Mutating a nanobody against a HicB-like antitoxin

The target was a bacterial HicB-like antitoxin domain-containing protein.

Target sequence: MKKYAIVVERAERNYAAYVPDLPGCVATGVTVEETERHLREAIELHIEGMREDGLEVPDPSSIVDYLEIAGGLL

Starting nanobody, numbered sequentially along the chain: QVQLVETGGGLVQTGGSLRLSCKASGRTRGIAAMGWFRQAPGKERDFVAKIYSRYGDTTYADSVKGRFTISRDNASNMVYLLMNNLKPEDTAVYYCAAEVYDYLAPPPENYTKYWGQGTQVTVSS

Co-folded model of the target and the binder:
């Protein structure tokens, strides 16, 4: 079992999410939960497509973290 | 490529039911979702329902919620639209659609939509 980091972004009317270690792998949804479900499907399809073409699938290597920034600078 | 063939359209009275079927063939492994759209004469093609292939999430247009049910048989690459309590405003050509994922294409082109030829549904008073 491999764990790919994901990033979920709020858009005007929905959410979009992407996978740093799989460039071009994106999905959308009306909630964060739905977006993550759709992204899971997209990740699986992405990996299957690469393998079908005989390509090596990038291993998960990204770490996503939070840094606290003083509110007054923002 | 993906080919889609719809069946099950026809003439039905108000309040009646129909079940549409769509068979996907060709390069079906990449199908992320399948669904239905409809187009009445002189109108735009409108979304009806969609089902995601792997985990079965469904989405419906508000106008059909509670009356229409989309389902899928993954083994046969079939998707079905059960249409209950039909109304004259449901009269349209119904199109099957498939969204196919392409890892090589940049977003938003990483999903390509394929269409069937359509099947006529006519709901009489």

Every structure and binding outcome here came from computation, and nothing was measured.

In the first trial, I31→T, Y52→K, Y101→T and Y103→F in the binder were expected to lower affinity sharply, and no reliable pose emerged. Three of the replaced residues were tyrosines at the interface: Y52 lay against the target's H38 and E41, while Y101 and Y103 hydrogen-bonded to its H46 and D53, respectively. Losing those interactions may have mattered, but no single mutation could be blamed.

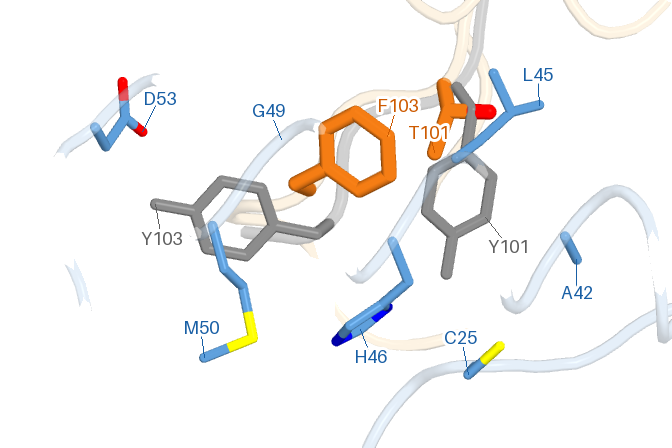
Y103→F and Y101→T overlaid on the earlier pose near target H46 and D53, with old side chains gray, new ones orange and target residues blue. Dashes in these pictures mark polar contacts in a single prediction; the text counts only contacts that most of the models share.

Next came R29→F, R54→Y, D57→Y and P107→N, and predicted binding diminished. The variant could not be placed with confidence. It gave up salt bridges from binder R29 to target E52, R54 to target E44 and E48, and D57 to target R37, which uncharged aromatic rings could not reproduce.

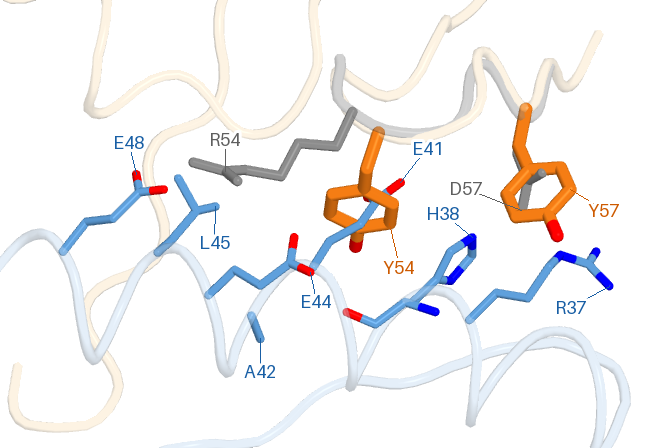
R54→Y and D57→Y overlaid on the earlier pose near target R37, E44 and E48.

The modelled interaction with the S53→A variant was essentially unaffected. The binder's serine, in CDR2, had made no steady contact, and alanine only grazed target E41. The starting design remained the running best.

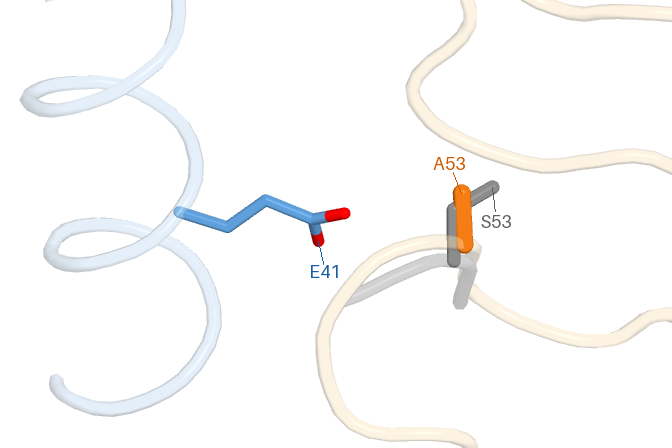
S53→A beside target E41.

With R29→G, Y103→Q, P107→E and N110→L swapped in, the nanobody ended up a much weaker predicted binder, with no dependable pose. In CDR3, P107 had rested on target G24 and V26, N110 had hydrogen-bonded to the G24 backbone, and Y103 had covered target H46, G49, M50, D53 and L55. The combination probably removed too much of that loop's grip.

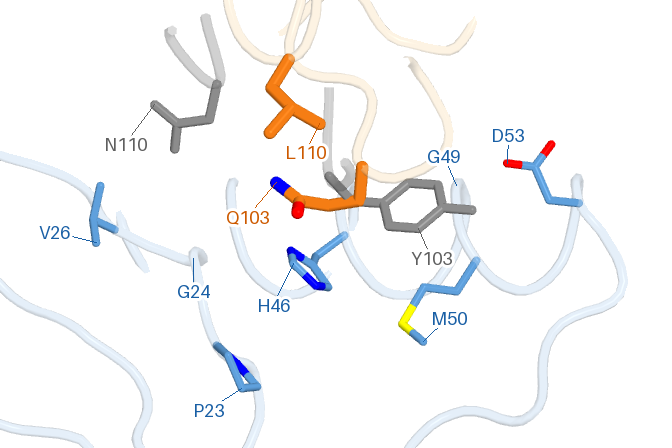
Y103→Q and N110→L overlaid on the earlier pose near target G24, H46 and D53.

After G30→S, S53→A, V100→I and K113→E, the modelled interface was plausibly as stable as before. Binder position 30 brushed target L45 as either glycine or serine, and the other three made no steady contact before or after. The mutations were not kept.

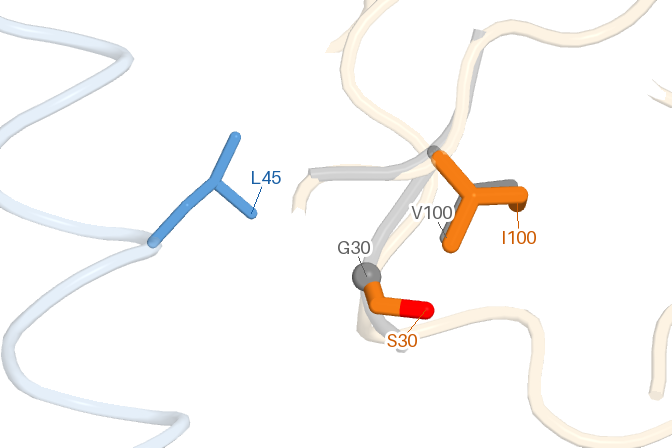
G30→S and V100→I with target L45.

R29→D, R54→V, Y55→W and Y111→L were expected to lower affinity greatly, and the pose became uncertain. Both binder arginines had paired with target glutamates, and aspartate at 29 could have repelled target E52. The set also replaced Y55, which had lain along target R40 and E41 and hydrogen-bonded to E44.

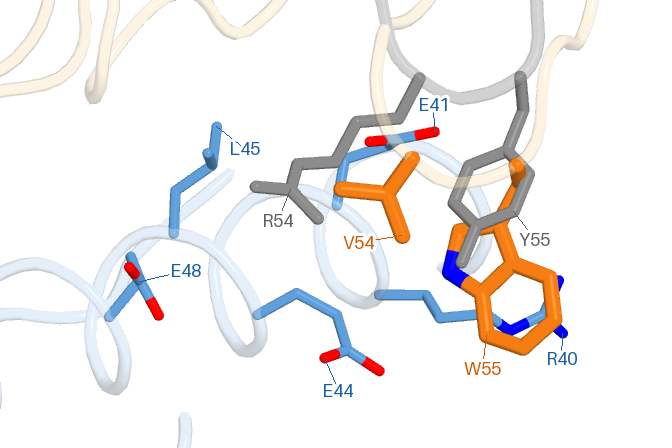
R54→V and Y55→W near target R40, E41, E44 and E48.

For the mutant with R29→M, Y52→I, Y55→S and N110→M, computed binding fell, and no convincing pose was found. Two CDR2 rings that had covered the target helix around H38 and E41 became smaller side chains. The methionines could supply neither the salt bridge to target E52 nor the side-chain hydrogen bond to G24, though the effects could not be separated.

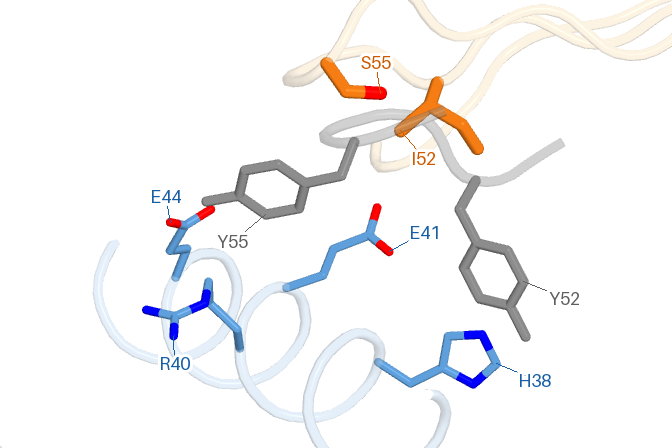
Y55→S and Y52→I near target H38, R40, E41 and E44.

The predicted interaction with the G30→F variant benefited greatly. The CDR1 glycine had only skimmed target L45, whereas phenylalanine settled against target E48, G49 and E52. A glycine in a helix leaves room for a ring to lie close, which probably made G49 a good seat. Binder Y101 also gained packing on target A42, and N110 a hydrogen bond to the target's V26 backbone. This became the running best.

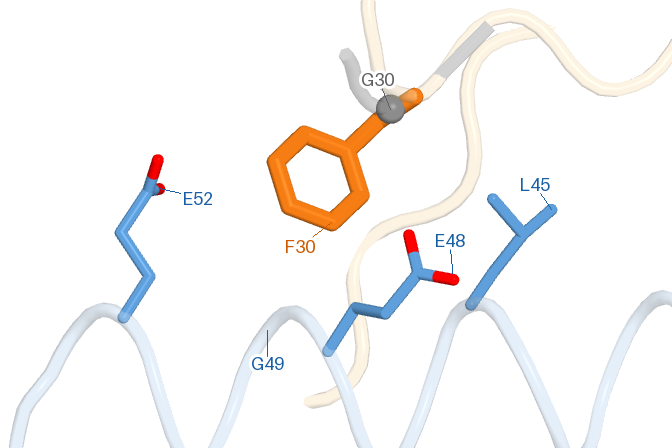
G30→F with target L45, E48, G49 and E52.

Swapping in F30→L, R54→H, D57→G and Y103→A gave a far weaker predicted binder that could not be docked reliably. The rings on either side of the binder's contact with target G49 were both gone, along with the charged side chains that had reached target R37, E44 and E48. Lost packing and lost charge pairing could both have contributed.

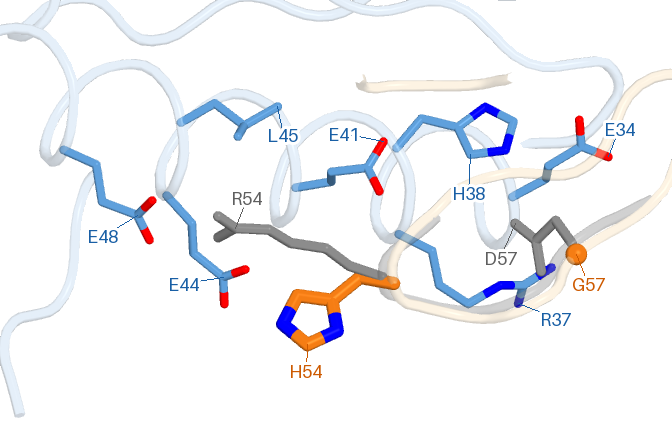
R54→H and D57→G overlaid on the earlier pose near target R37, E44 and E48.

After R29→N, Y52→W, Y103→S and N110→W, the modelled interface was plausibly much less stable, with no trustworthy pose. Serine was probably too small for Y103's broad patch, and tryptophan may have been too bulky where N110 had met the backbone of target G24 and V26. R29's salt bridges to target E48 and E52 were given up too.

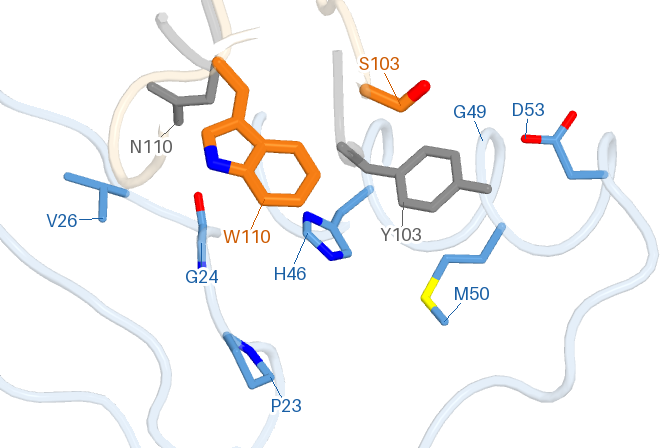
Y103→S and N110→W overlaid on the earlier pose near target G24, V26, H46 and D53.

F30→S alone was expected to lower affinity steeply. Serine abandoned target E48, G49 and E52 for a glancing touch on L45, and the binder's added contacts with target A42 and the V26 backbone disappeared. In this design, the ring evidently supplied packing that a small residue could not.

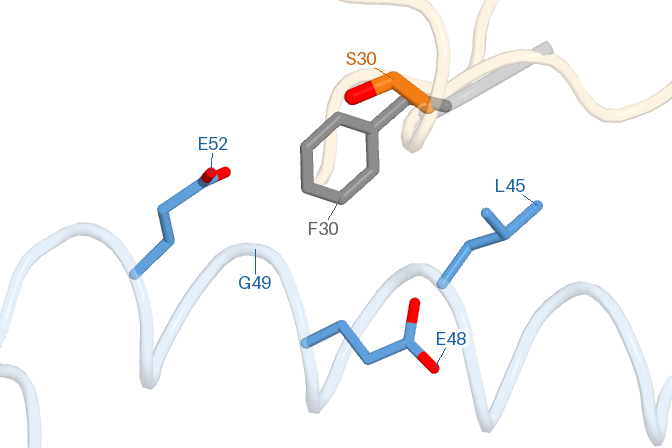
F30→S with target L45, E48, G49 and E52.

In the E99→L mutant, predicted binding diminished. Neither side chain at this CDR3 position touched the target steadily. Binder N110 lost its hydrogen bond to target G24, but CDR2 gained packing on target R37, E41 and E44, so the contacts gave no clear explanation.

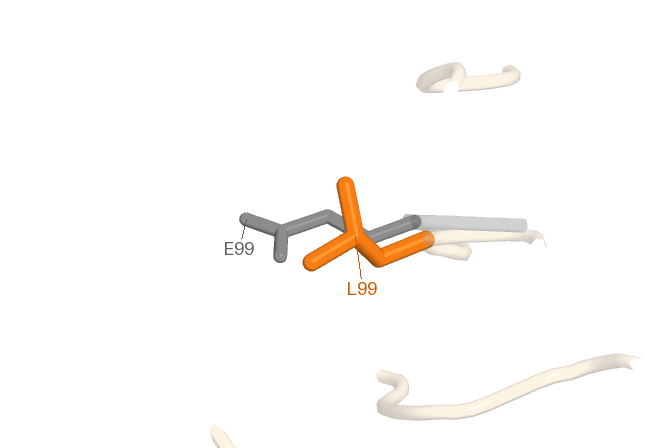
E99→L, with no target residue close enough to draw.

The computed interaction with the variant combining F30→S, A32→L, E99→L and K113→E benefited, and it became the running best with all four carried forward. In CDR1, A32 had scarcely reached target E41 and L45, but leucine nestled among H38, E41, A42 and L45. Binder S30 and L99 made only light contact, and E113 no steady contact. Binder K50 and Y52 picked up target E34, while salt bridges to target R37, E44 and, from binder R27, E52 were lost. Since F30→S and E99→L had each lowered predicted binding alone, L32 was the likeliest source of the gain, although it was never added by itself.

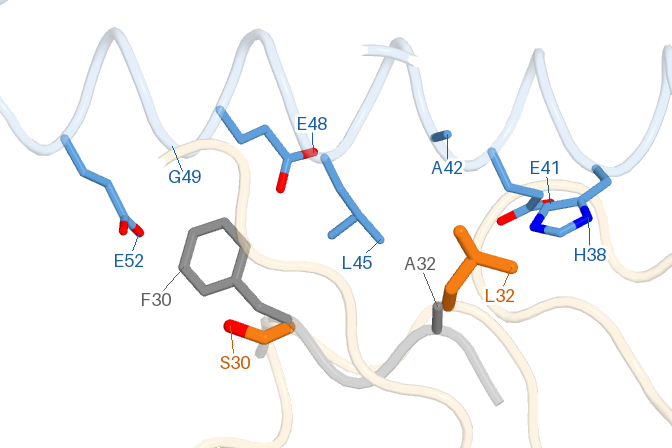
A32→L and F30→S with target H38, E41, A42, L45, E48, G49 and E52.

With R29→K, Y52→R, R54→L and D57→G swapped in, the nanobody was a much weaker binder in the model. R52 formed a salt bridge with target E41 but lost the tyrosine's hydrogen bond to E34. The salt bridges from binder positions 29, 54 and 57 to target E52, E48 and R40 vanished, and L32 slipped off target H38 and A42. The new pairings, including binder R27 with target E52, apparently did not compensate.

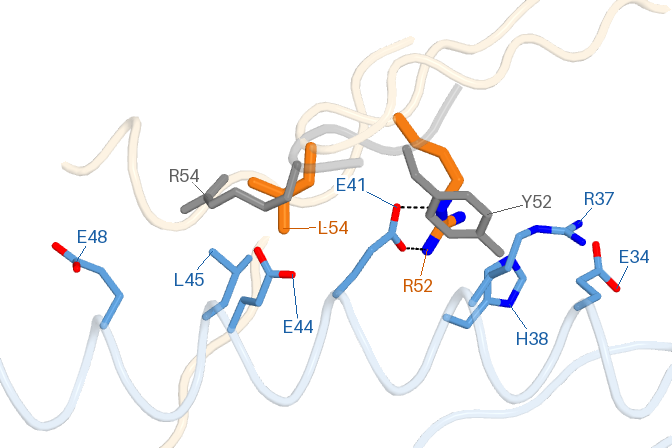
R54→L and Y52→R near target E34, H38, E41, E44 and E48.

After I31→T, the predicted interface was plausibly as stable as before. Both side chains only brushed target L45, suggesting that this CDR1 position had little need for a hydrophobic residue. Binder R54 shifted its packing from target L45 to E44, and the running best stayed unchanged.

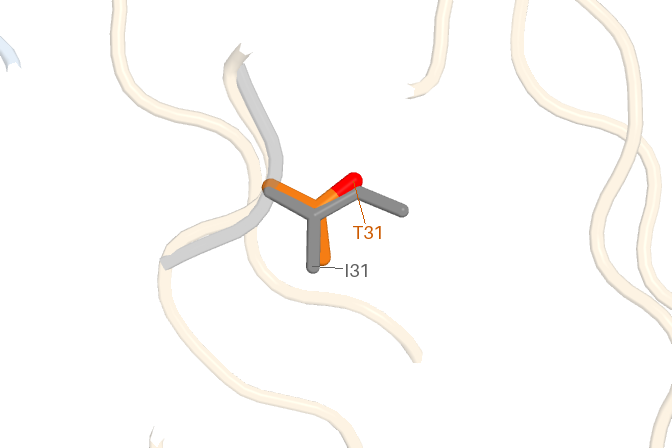
I31→T, with no target residue near enough to show.

N110→D was expected to lower affinity sharply. Asparagine had hydrogen-bonded to the target's G24 backbone, while aspartate made no steady contact. The two are similar in shape, but aspartate lacks the amide group that can donate to a backbone carbonyl, a likely cause. Binder L32 also left target H38 and A42, and K50 lost target E34, although R54 and D57 gained salt bridges.

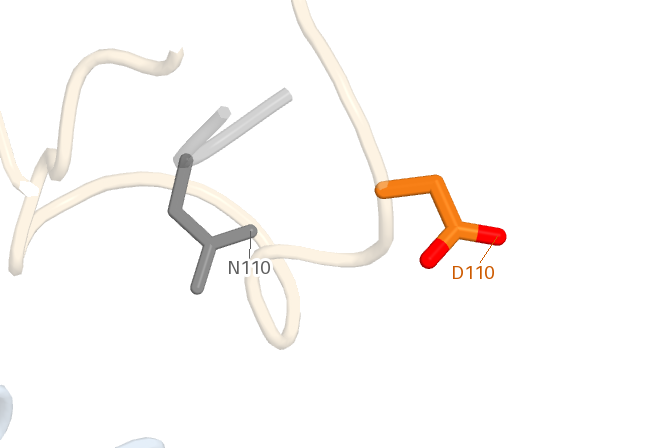
N110→D with the old binder overlaid on the new pose and no target residue close enough to draw.

For the L32→F mutant, modelled binding diminished greatly. The ring still met target H38, E41 and L45 but no longer packed against A42, and binder K50 and Y52 both lost target E34. Phenylalanine was probably too large or rigid for the hollow that leucine filled. Regaining salt bridges to target R37 and E44 was not enough.

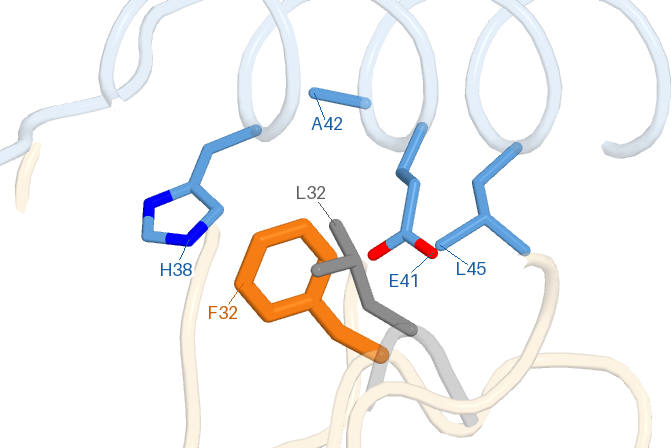
L32→F among target H38, E41, A42 and L45.

The predicted interaction with the Y55→F variant was largely unaffected. Phenylalanine dropped the hydrogen bond to target E44 but lay against R40, E41 and E44 and kept the backbone hydrogen bond with E41. The hydroxyl therefore seemed dispensable here. The running best retained its tyrosine.

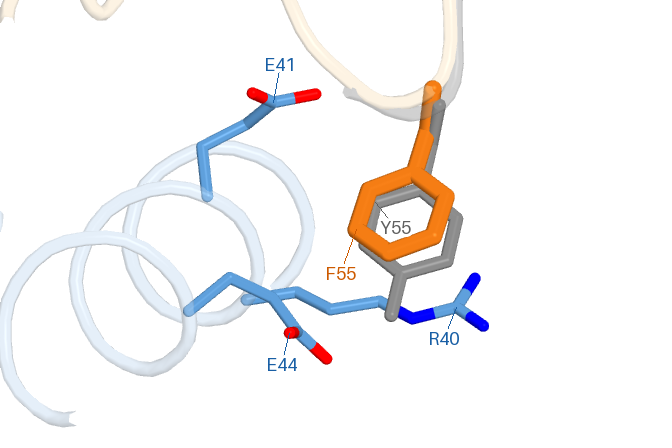
Y55→F against target R40, E41 and E44.

Swapping in Y101→F left the nanobody a weaker predicted binder. The ring stayed against target L45 and H46 but lost the hydrogen bond to H46 and the packing on A42. This hydroxyl appeared to matter, perhaps by holding the ring in place as well.

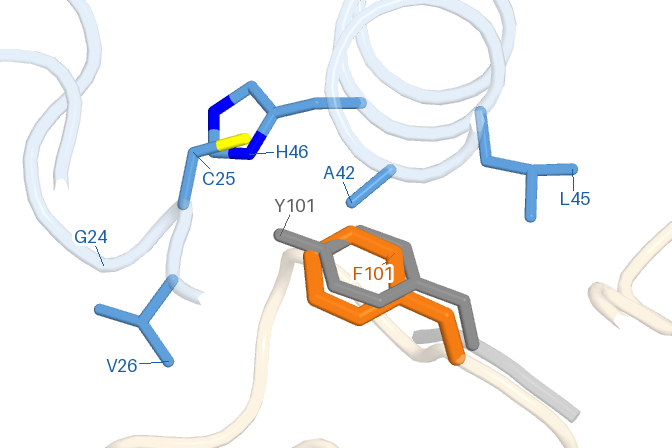
Y101→F near target A42, L45 and H46.

The best design overall carried G30→S, A32→L, E99→L and K113→E relative to the start. It had a confidently modelled interface and was predicted to bind far better than the original nanobody.

Final sequence: QVQLVETGGGLVQTGGSLRLSCKASGRTRSILAMGWFRQAPGKERDFVAKIYSRYGDTTYADSVKGRFTISRDNASNMVYLLMNNLKPEDTAVYYCAALVYDYLAPPPENYTEYWGQGTQVTVSS

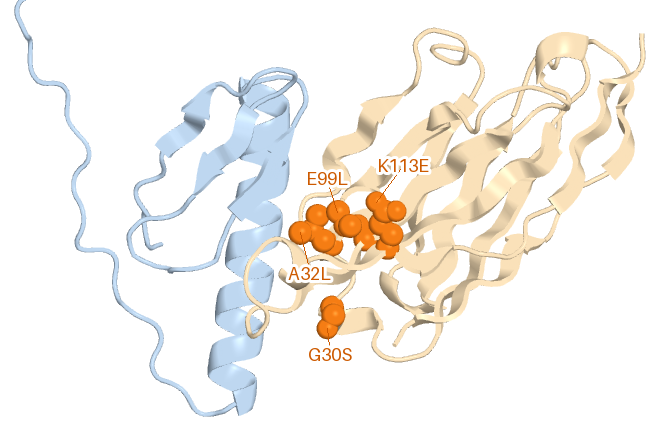
The final complex, with the target pale blue, the binder pale orange and side chains that differ from the start as orange spheres.

Against this target, the predictions favored close packing along the helix from E34 to D53. Leucine at binder position 32 suited the hollow between target H38, E41, A42 and L45. In a design with alanine there, phenylalanine at 30 offered another route by covering target G49. Binder position 101 favored tyrosine, with its hydrogen bond to target H46, and 110 favored asparagine at the target's G24 backbone. Position 55 accepted either tyrosine or phenylalanine, while 31 and 53 tolerated the modest changes tried.

The best model also kept binder Y103 across target H46, G49, M50, D53 and L55, Y52 against target E34, H38 and E41, and P107 and Y111 on target V26. Binder R29, K50 and R54 paired with target E52, E34 and E48, and binder D57 with target R40. None of these was mutated alone, so their individual importance stayed uncertain. The predictions argued against phenylalanine at 32 or 101, aspartate at 110, and replacing several of the interface's aromatic and charged residues at once.